Scientist: The surface this antibody Fv covers is a helical stretch rich in lysine, arginine and leucine, plus a nearby strand and loops, on a KTSC domain-containing protein from Bacteroidota.

The target is MQRIPVQSSALQSIGYDAETLTLELEFKENSGVWQYFNFKPAVLKKFLRSVSLGNFFVTHIKGKYREERVG

The starting binder is VH: QVQLVQSGAEVKKPGASVKVSCKGSGYDFSRYSMHWVRQAPGQRLEWIGEILPLLRLQYYNQKFKGRVTLTVDISASTAYMELSSLRSEDTAVYYCARPGRENLDTNALDVWGQGTLVTVSS VL: DVVMTQSPLSLPVTPGEPASISCRSSQSLQNEDGDNNLNWYLQKPGQSPQLLIYGASNRASGVPDRFSGSGSGTDFTLKISRVEAEDVGVYYCMQSVGTPITFGQGTKVEIK

The two are predicted to dock like this:
């Protein structure tokens, strides 16, 4: 999945596939690349305009979606 | 201060295309959707579509499918709406608008550009 | 498409009197979290729309407290407790729960 670099203390890059509803996050500090499934575009829009991408992830994404490490 | 500043009025003939620009300032342009809404004289507001600049994801009103293209230039903090195969009924004021941070859960459009009049006449 | 229906379409008022505008949607505007995705705008003559109320009942920053919104699901109301001359213009409700985003017909508020 193509990913775009972001300014974040926790995340290196973000990708999204609207056809499969899959969010892909690359974490800093060699913490891997993870996919999150059934991730709706409405939540993506909230995520991207949140104050902190890292805080939004911990609060609203982590542990709330089926996930798989892909890198 | 968050601002959206649009390009100037345009006069076009039927069959032509128009490209309206919207420059955002005072915020992180890439992280907010940019919406486009038009208003024909005496008519209600009509949503055209939105683009999410960071991932270049576009969502279109099916009414405009095939005639509208939304793009961005992130380095210039500018969004573009191009409408092709213009007809007289496309005469309208075209607005860009951005959702607010206060209304994260509702996607309400709280910052609007000044509008761009596009006139299509033979 | 979600159809938004406003009433009345024209609302002449005397300054100092209350005003009430109704908006109905063809489908529920509540999302999974219970938020109502109904927003109100005022378009003053010659101006861009300005946000008044978001999420059915929340006043946007800088909006006077004489404006209030209420309702849920499919039926929503905007109230102006005491209309002032600066409140003239066209009021629109907007739903943002579905795609395409849709607006009501508008309610023209004017001084009689």
């Amino acid at each position: 999945m193509q990913r775009i670099p972001v300014q974040s203390s926790a995340l290196q890059s973000i990708g999204y596939d609207a056809e499969t509803l899959t969010l892909e996050l690359e974490f800093k500090e060699n913490s891997g690349v993870w996919q999150y499934f059934n991730f709706k575009p409405a939540v993506l829009k909230k995520f991207l305009r949140s104050v902190s991408l890292g805080n939004f992830f911990v609060t609203h994404i982590k542990g709330k979606y089926r996930e798989e490490r892909v890198g | 201060q968050v601002q959206l500043v649009q390009s100037g009025a345009e006069v076009k003939k039927p069959g032509a295309s128009v490209k309206v620009s919207c420059k955002g300032s005072g915020y992180d342009f890439s992280r907010y959707s940019m919406h486009w809404v038009r208003q024909a004289p005496g008519q209600r507001l009509e949503w055209i579509g939105e683009i999410l600049p960071l991932l270049r994801l576009q969502y279109y009103n099916q009414k405009f499918k095939g005639r509208v293209t939304l793009t961005v230039d992130i380095s210039a903090s500018t969004a573009y709406m191009e409408l092709s195969s213009l007809r007289s009924e496309d005469t309208a004021v075209y607005y860009c608008a951005r959702p607010g941070r206060e209304n994260l859960d509702t996607n309400a459009l709280d910052v609007w550009g000044q509008g761009t009049l596009v006139t299509v006449s033979s | 498409d979600v159809v938004m229906t406003q009433s009345p379409l024209s609302l002449p008022v005397t300054p100092g009197e209350p005003a009430s505008i109704s908006c109905r949607s063809s489908q529920s505007l509540q999302n999974e979290d219970g938020d109502n995705n109904l927003n109100w705008y005022l378009q003053k003559p010659g101006q861009s729309p300005q946000l008044l109320i978001y999420g059915a009942s929340n006043r946007a920053s800088g909006v006077p407290d004489r404006f209030s919104g209420s309702g849920s699901g499919t039926d929503f109301t905007l109230k102006i407790s005491r209309v002032e001359a600066e409140d003239v213009g066209v009021y629109y409700c907007m739903q943002s729960v579905g795609t395409p985003i849709t607006f009501g017909q508008g309610t023209k508020v004017e001084i009689k």

Colleague: H: and L: mark the binder's heavy and light chains, and unprefixed residues are the target's, all numbered sequentially along each chain. CDR-H2 covers Ile4, Leu44 and Leu48, CDR-H1 and CDR-H3 meet Arg49, and acidic side chains pair with Lys40, Lys45 and Lys46. Every structure and outcome here is a computed estimate, presumably reasonable but not measured.

Scientist: What's the binding outcome of H:Leu54→Met, H:Arg101→Gln and H:Asp105→Leu?

Colleague: A large predicted reduction. Originally, H:Leu54 rests against Ile4 and Leu48, while in CDR-H3, H:Arg101 touches Val51 and H:Asp105 forms a salt bridge with Lys46. The mutant cannot be placed reliably, so its contacts offer no explanation.

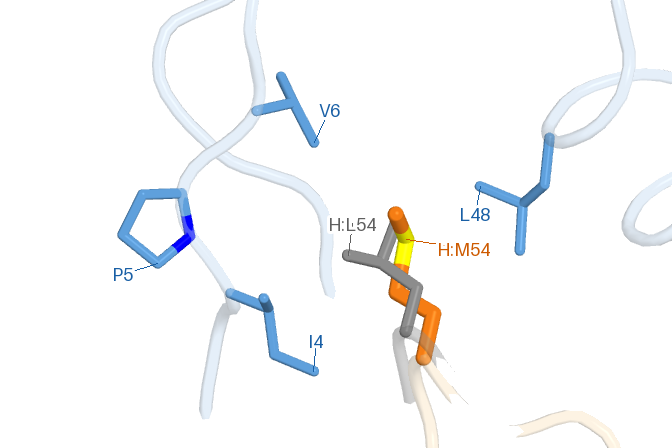
H:Leu54→Met near Ile4 and Leu48, with the old side chain gray, the new one orange and target residues blue. Dashes in these pictures mark polar contacts in a single prediction; the text follows the consensus of the predictions, so the two can differ.

Scientist: Identify the impact of H:Gly100→Ile, H:Arg101→Ile and H:Asp105→Asn.

Colleague: Predicted binding strength decreases. H:Ile100 loses glycine's backbone hydrogen bond to Arg49, H:Ile101 leaves Val51, and neutral H:Asn105 holds Lys46 by a hydrogen bond instead of a salt bridge. H:Leu104 gains Ser50 and Phe56, but contacts with Ile4, Leu44 and Lys40 are lost elsewhere, suggesting a shifted fit.

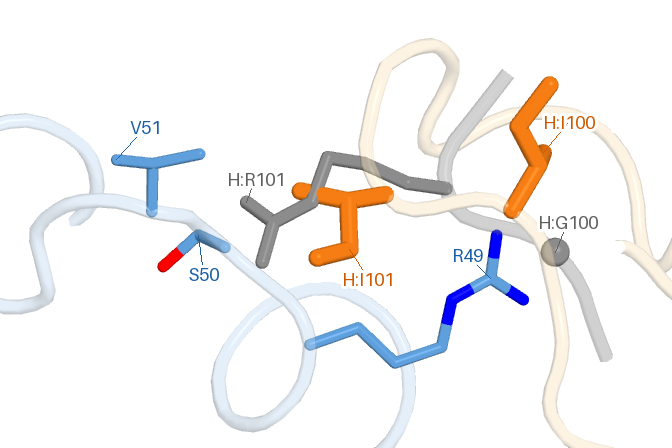
H:Arg101→Ile and H:Gly100→Ile beside Arg49, Ser50 and Val51.

Scientist: Do H:Leu54→Tyr and L:Asp33→Ser weaken or strengthen the grip?

Colleague: They weaken the modelled grip. Tyrosine keeps Ile4 but loses Leu48, perhaps because its rigid ring fits less well between them. In CDR-L1, serine gives up aspartate's faint contact with Lys46 and its negative charge. Either could matter.

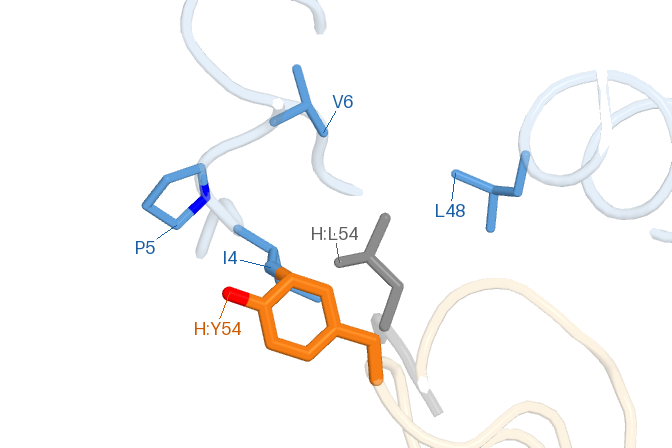
H:Leu54→Tyr with Ile4, Val6 and Leu48.

Scientist: Does the mutant with H:Glu50→Arg, H:Tyr59→Asn and H:Arg101→Ala bind more tightly than the running best?

Colleague: No; predicted binding is much weaker, with no dependable pose. In CDR-H2, H:Glu50 normally pairs with Lys45 while H:Tyr59 lies against Pro41 and Lys45. Arginine plausibly repels that lysine, and the two smaller replacements offer less packing surface.

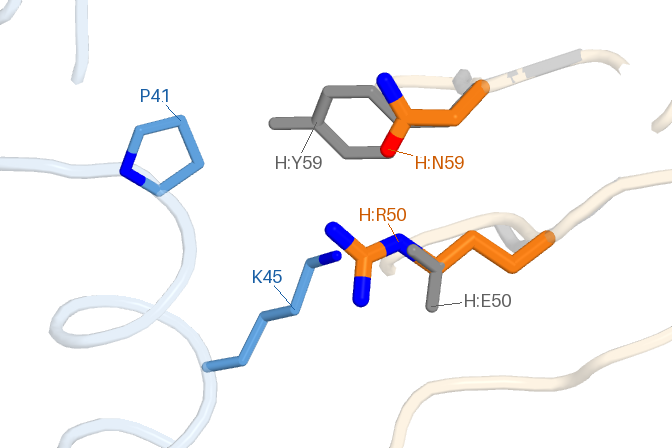
H:Tyr59→Asn and H:Glu50→Arg, overlaid on the earlier pose, with Pro41 and Lys45.

Scientist: Are H:Tyr32→Glu, H:Tyr59→Leu and H:Leu104→Ala expected to enhance or reduce affinity?

Colleague: They are expected to reduce it sharply. H:Tyr32 in CDR-H1 and H:Leu104 in CDR-H3 both lean on Arg49, the leucine also touching Lys46. Removing two aromatic rings and shortening the leucine may strip too much packing, though the mutant's placement is uncertain.

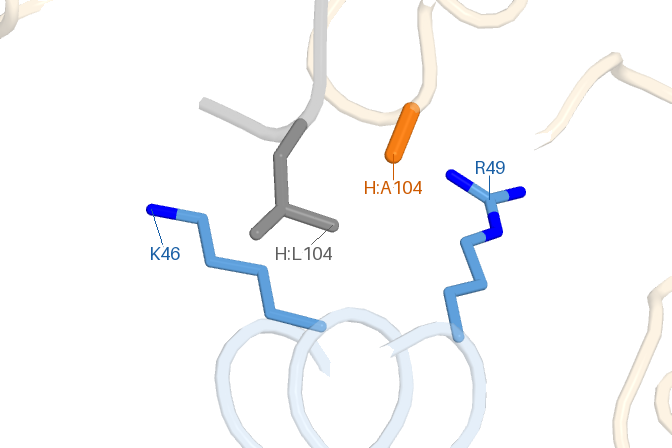
H:Leu104→Ala beside Lys46 and Arg49.

Scientist: What comes of H:Tyr32→Phe, H:Asp105→Leu and L:Glu32→Asp?

Colleague: A reduction in predicted binding. Phenylalanine only grazes Arg49, which also loses its bond from H:Gly100. The salt bridges to Lys46 and Lys40 both disappear: leucine has no charge, and the light-chain aspartate may be too short.

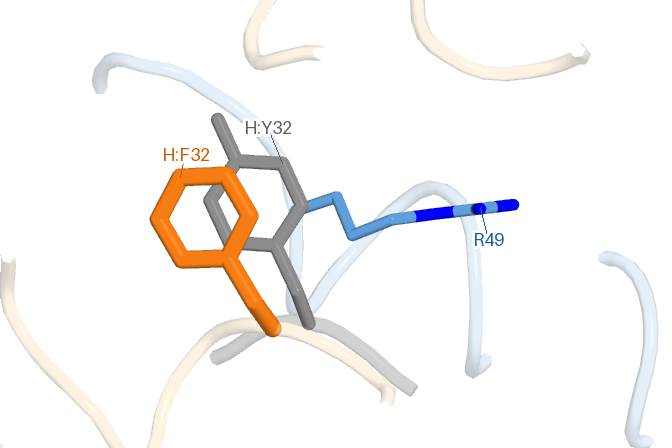
H:Tyr32→Phe next to Arg49.

Scientist: How do H:Gly100→Glu, H:Leu104→Gln and L:Glu32→Trp affect binding strength?

Colleague: Computed binding strength decreases. Both original heavy-chain residues hydrogen-bond to Arg49 through backbone atoms, and L:Glu32 makes a salt bridge to Lys40 that tryptophan cannot. Without a trustworthy pose, the cause stays open.

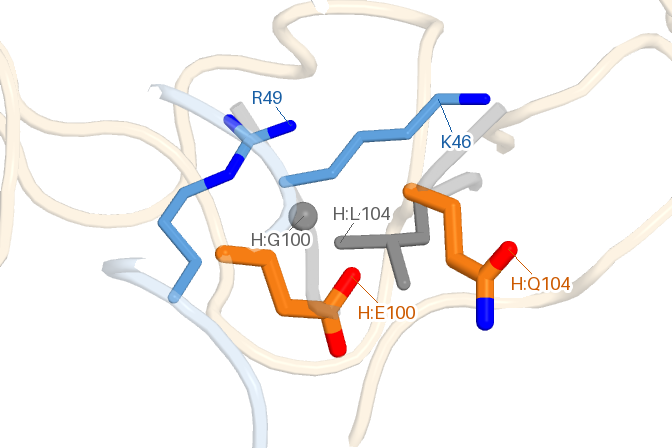
H:Leu104→Gln and H:Gly100→Glu with Lys46 and Arg49.

Scientist: Would H:Arg31→Leu and H:Pro99→Gln loosen or tighten the grip?

Colleague: They are predicted to loosen it. In CDR-H1, H:Arg31 hydrogen-bonds to the backbone of Leu48 and Ser50, which a leucine side chain cannot do. H:Pro99 sits against Arg49 and may stiffen CDR-H3. Both losses are plausible causes, but the mutant has no reliable placement.

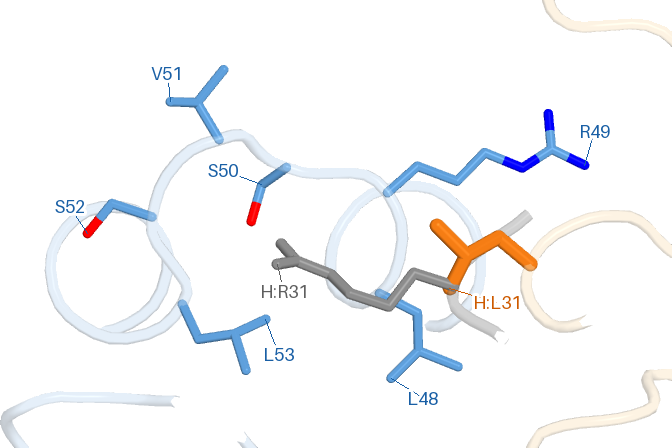
H:Arg31→Leu along the stretch from Leu48 to Leu53.

Scientist: With H:Tyr32→Phe and H:Arg101→Gln, is binding tighter than in the running best?

Colleague: Yes, predicted binding is tighter, and both substitutions carry forward. Phenylalanine keeps the ring against Arg49. Glutamine trades the Val51 contact for a hydrogen bond to Arg49's backbone and removes a positive charge near a basic surface, which may help. H:Leu104 gains Ser50, while H:Leu55 loses Ile4. Each substitution also appears in an earlier losing mutant, so context evidently matters.

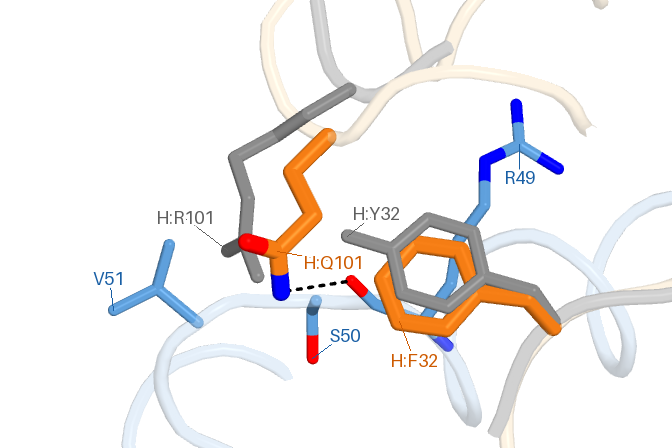
H:Arg101→Gln and H:Tyr32→Phe with Arg49, Ser50 and Val51.

Scientist: Should H:Glu50→Tyr and H:Asp105→Glu enhance or reduce affinity?

Colleague: They are expected to reduce it. Tyrosine still touches Lys45 but cannot pair with its charge, and H:Tyr59 slips off that lysine. H:Glu105 replaces the Lys46 salt bridge with a backbone hydrogen bond. New packing against Leu48, Val51 and Phe56 apparently doesn't compensate.

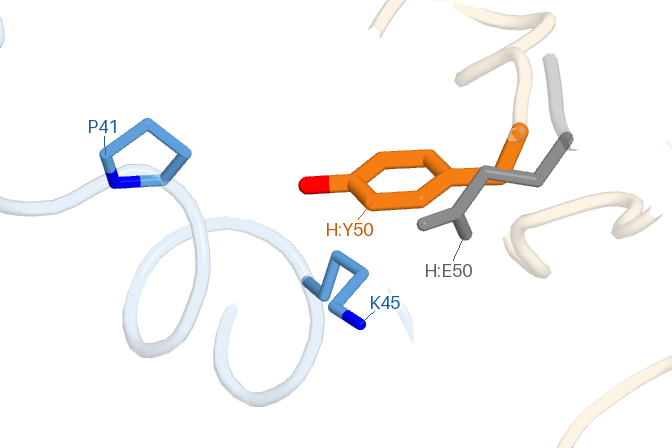
H:Glu50→Tyr beside Pro41 and Lys45.

Scientist: What's the outcome of H:Leu54→Met, H:Leu55→Phe and L:Asn31→Asp?

Colleague: A large predicted improvement, making this the running best. Where H:Leu55 touches only Leu44, phenylalanine spans Ile14, Gly15 and Tyr16 on the strand and Leu44 and Leu48 on the helix. Methionine keeps Ile4 and Leu48, and L:Asp31 newly brushes Lys46. Elsewhere, H:Arg31 gains packing on Leu48 and H:Gln101 on Val51, while H:Tyr59 leaves Pro41. Burying the ring in that hydrophobic patch is a plausible explanation, but no mutant isolates it.

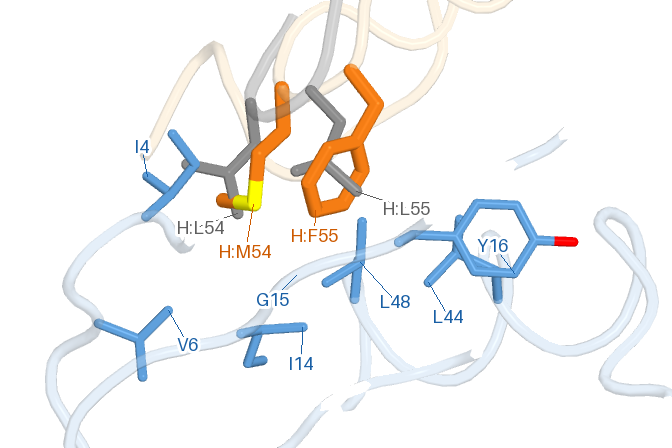
H:Leu55→Phe and H:Leu54→Met with Ile4, Ile14, Gly15, Tyr16, Leu44 and Leu48.

Scientist: Identify the impact of H:Leu52→Val and H:Leu104→Glu.

Colleague: Predicted binding strength is essentially unaffected, and neither is kept. In CDR-H2, valine touches Lys45 instead of Leu44 and Leu48. Glutamate gives up H:Leu104's contacts with Lys46, Arg49, Ser50 and Phe56. The contacts don't explain why this costs so little.

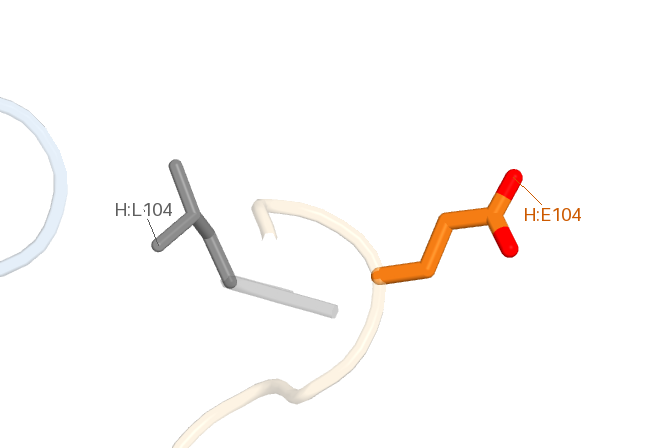
H:Leu104→Glu, with the old binder overlaid on the new pose.

Scientist: Do H:Leu52→Ile, H:Met54→Leu and H:Gly100→Ile weaken or strengthen the grip?

Colleague: They greatly weaken the modelled grip. H:Ile52 moves from Leu44 and Leu48 to Lys45, but so does the tolerated valine. H:Leu54 keeps methionine's partners, and H:Ile100 retains the backbone bond to Arg49. A branched side chain replacing glycine might strain the loop, but the contacts don't account for the drop.

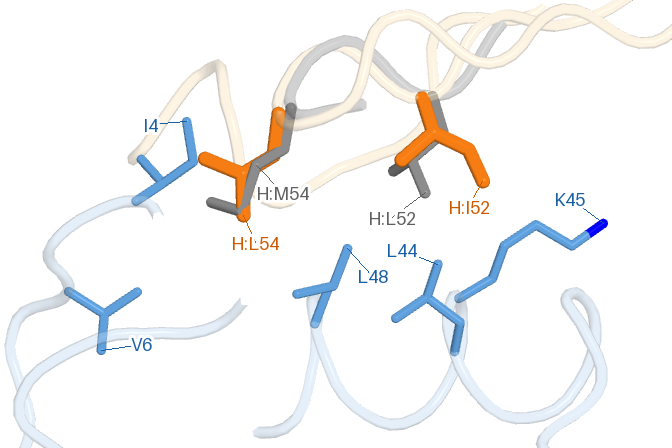
H:Leu52→Ile and H:Met54→Leu with Ile4, Leu44, Lys45 and Leu48.

Scientist: Does the mutant with H:Glu50→Asp and H:Tyr59→His bind more tightly than the running best?

Colleague: No, predicted binding is essentially unchanged, so the running best stands. Histidine only skims Lys45, where tyrosine lies against it, but aspartate preserves the salt bridge. Charge seems to matter more than length at H:Glu50.

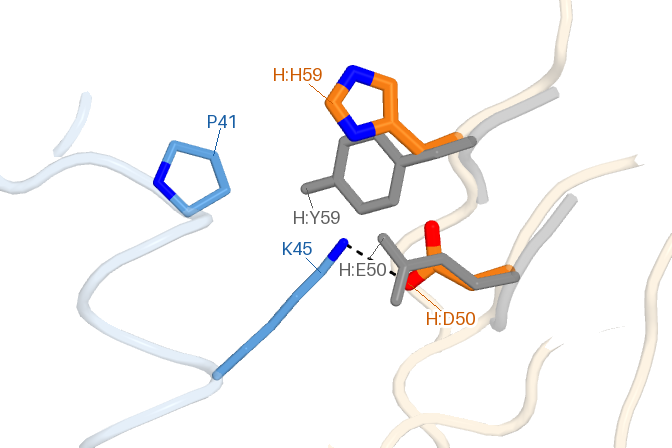
H:Glu50→Asp and H:Tyr59→His beside Pro41 and Lys45.

Scientist: Are H:Phe32→Lys and L:Glu32→Met expected to enhance or reduce affinity?

Colleague: They are expected to reduce it greatly. Lysine hardly reaches Arg49, and both H:Gly100 and H:Gln101 lose their hydrogen bonds to that residue. Replacing a ring with a positive charge beside arginine probably unsettles the cluster. Methionine loses only a marginal Lys40 contact.

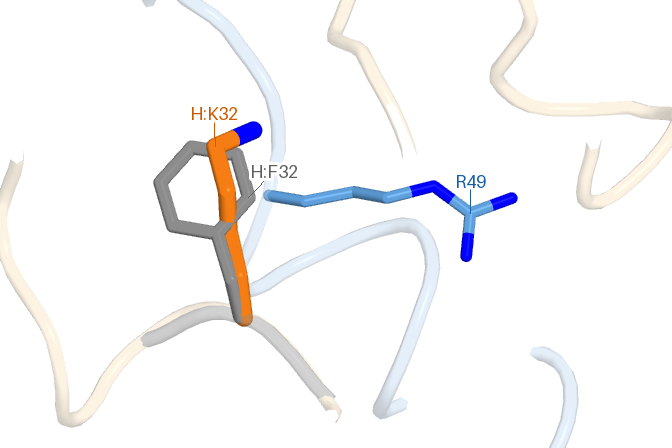
H:Phe32→Lys next to Arg49.

Scientist: What's the binding outcome of H:Gly100→Asp and H:Asp105→Gly?

Colleague: No meaningful predicted shift, and neither carries forward. H:Asp100 keeps the backbone bond to Arg49, while H:Gly105 forfeits the Lys46 salt bridge. That bridge may be dispensable, or the relocated negative charge may compensate.

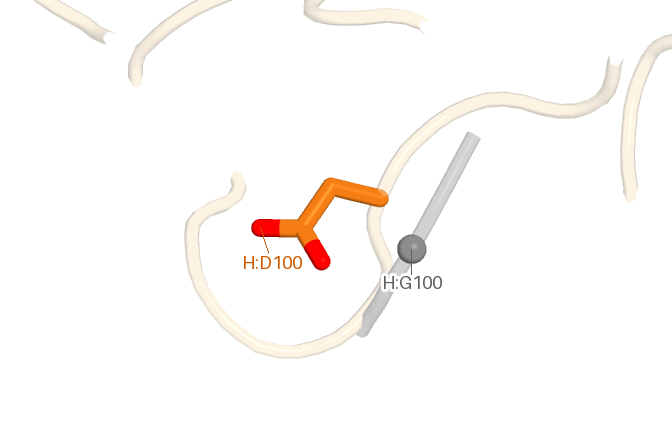
A close-up of H:Gly100→Asp.

Scientist: How do H:Ser33→Tyr and H:Pro99→Leu affect binding strength?

Colleague: Computed binding strength decreases. In CDR-H1, tyrosine presses on Lys45, which serine scarcely meets. Leucine keeps Arg49 and adds Lys45, and L:Asp33 gains a salt bridge to Lys46. These gains don't explain the decline; crowding or lost proline rigidity might.

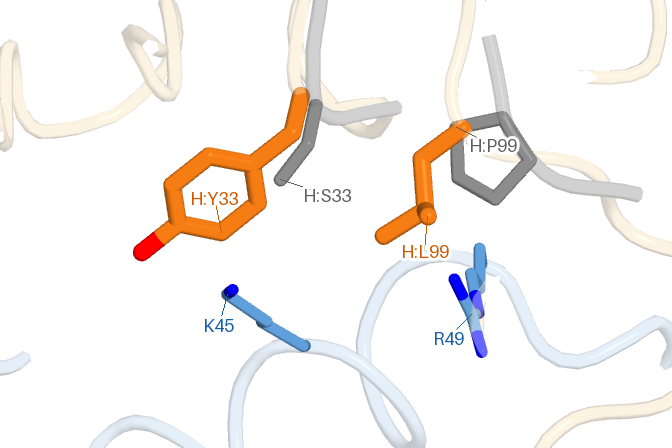
H:Pro99→Leu and H:Ser33→Tyr with Lys45 and Arg49.

Scientist: Which design is best overall?

Colleague: The one carrying H:Tyr32→Phe, H:Leu54→Met, H:Leu55→Phe, H:Arg101→Gln and L:Asn31→Asp. It is predicted to bind far better than the start, with a confidently modelled interface.

Its sequence is VH: QVQLVQSGAEVKKPGASVKVSCKGSGYDFSRFSMHWVRQAPGQRLEWIGEILPMFRLQYYNQKFKGRVTLTVDISASTAYMELSSLRSEDTAVYYCARPGQENLDTNALDVWGQGTLVTVSS VL: DVVMTQSPLSLPVTPGEPASISCRSSQSLQDEDGDNNLNWYLQKPGQSPQLLIYGASNRASGVPDRFSGSGSGTDFTLKISRVEAEDVGVYYCMQSVGTPITFGQGTKVEIK

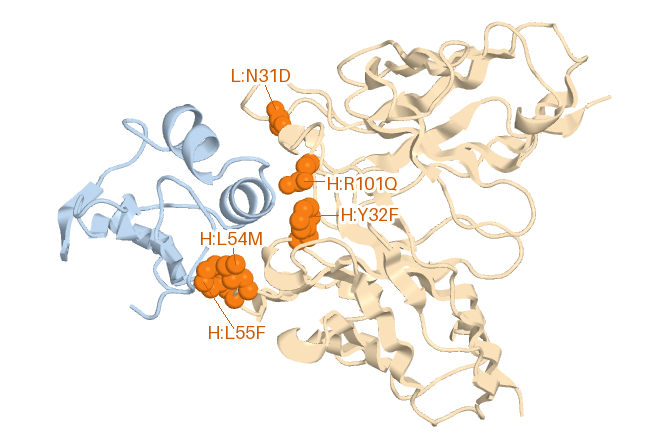
The whole final complex, with the target pale blue, the binder pale orange and side chains differing from the start as orange spheres.

Scientist: What does this target want from a binder?

Colleague: The predictions favor hydrophobic coverage from CDR-H2: H:Phe55 spanning strand and helix, flanked by H:Leu52, H:Met54 and, against Tyr16, H:Leu57. Around Arg49, they favor packing from aromatic H:Phe32 and from H:Pro99, with hydrogen bonds from H:Gly100, H:Gln101 and H:Asn107, while H:Arg31 holds the neighboring backbone. Lys45 suits an acidic partner, either H:Glu50 or an aspartate there. H:Leu104 and H:Asp105 make contacts but appear replaceable in some combinations.

Since the substitutions come in groups, the warnings are inferences. The predictions disfavor new positive charges facing Lys45 or Arg49, isoleucine in place of H:Gly100, tyrosine in place of H:Met54, and replacing H:Pro99, even when that adds contacts.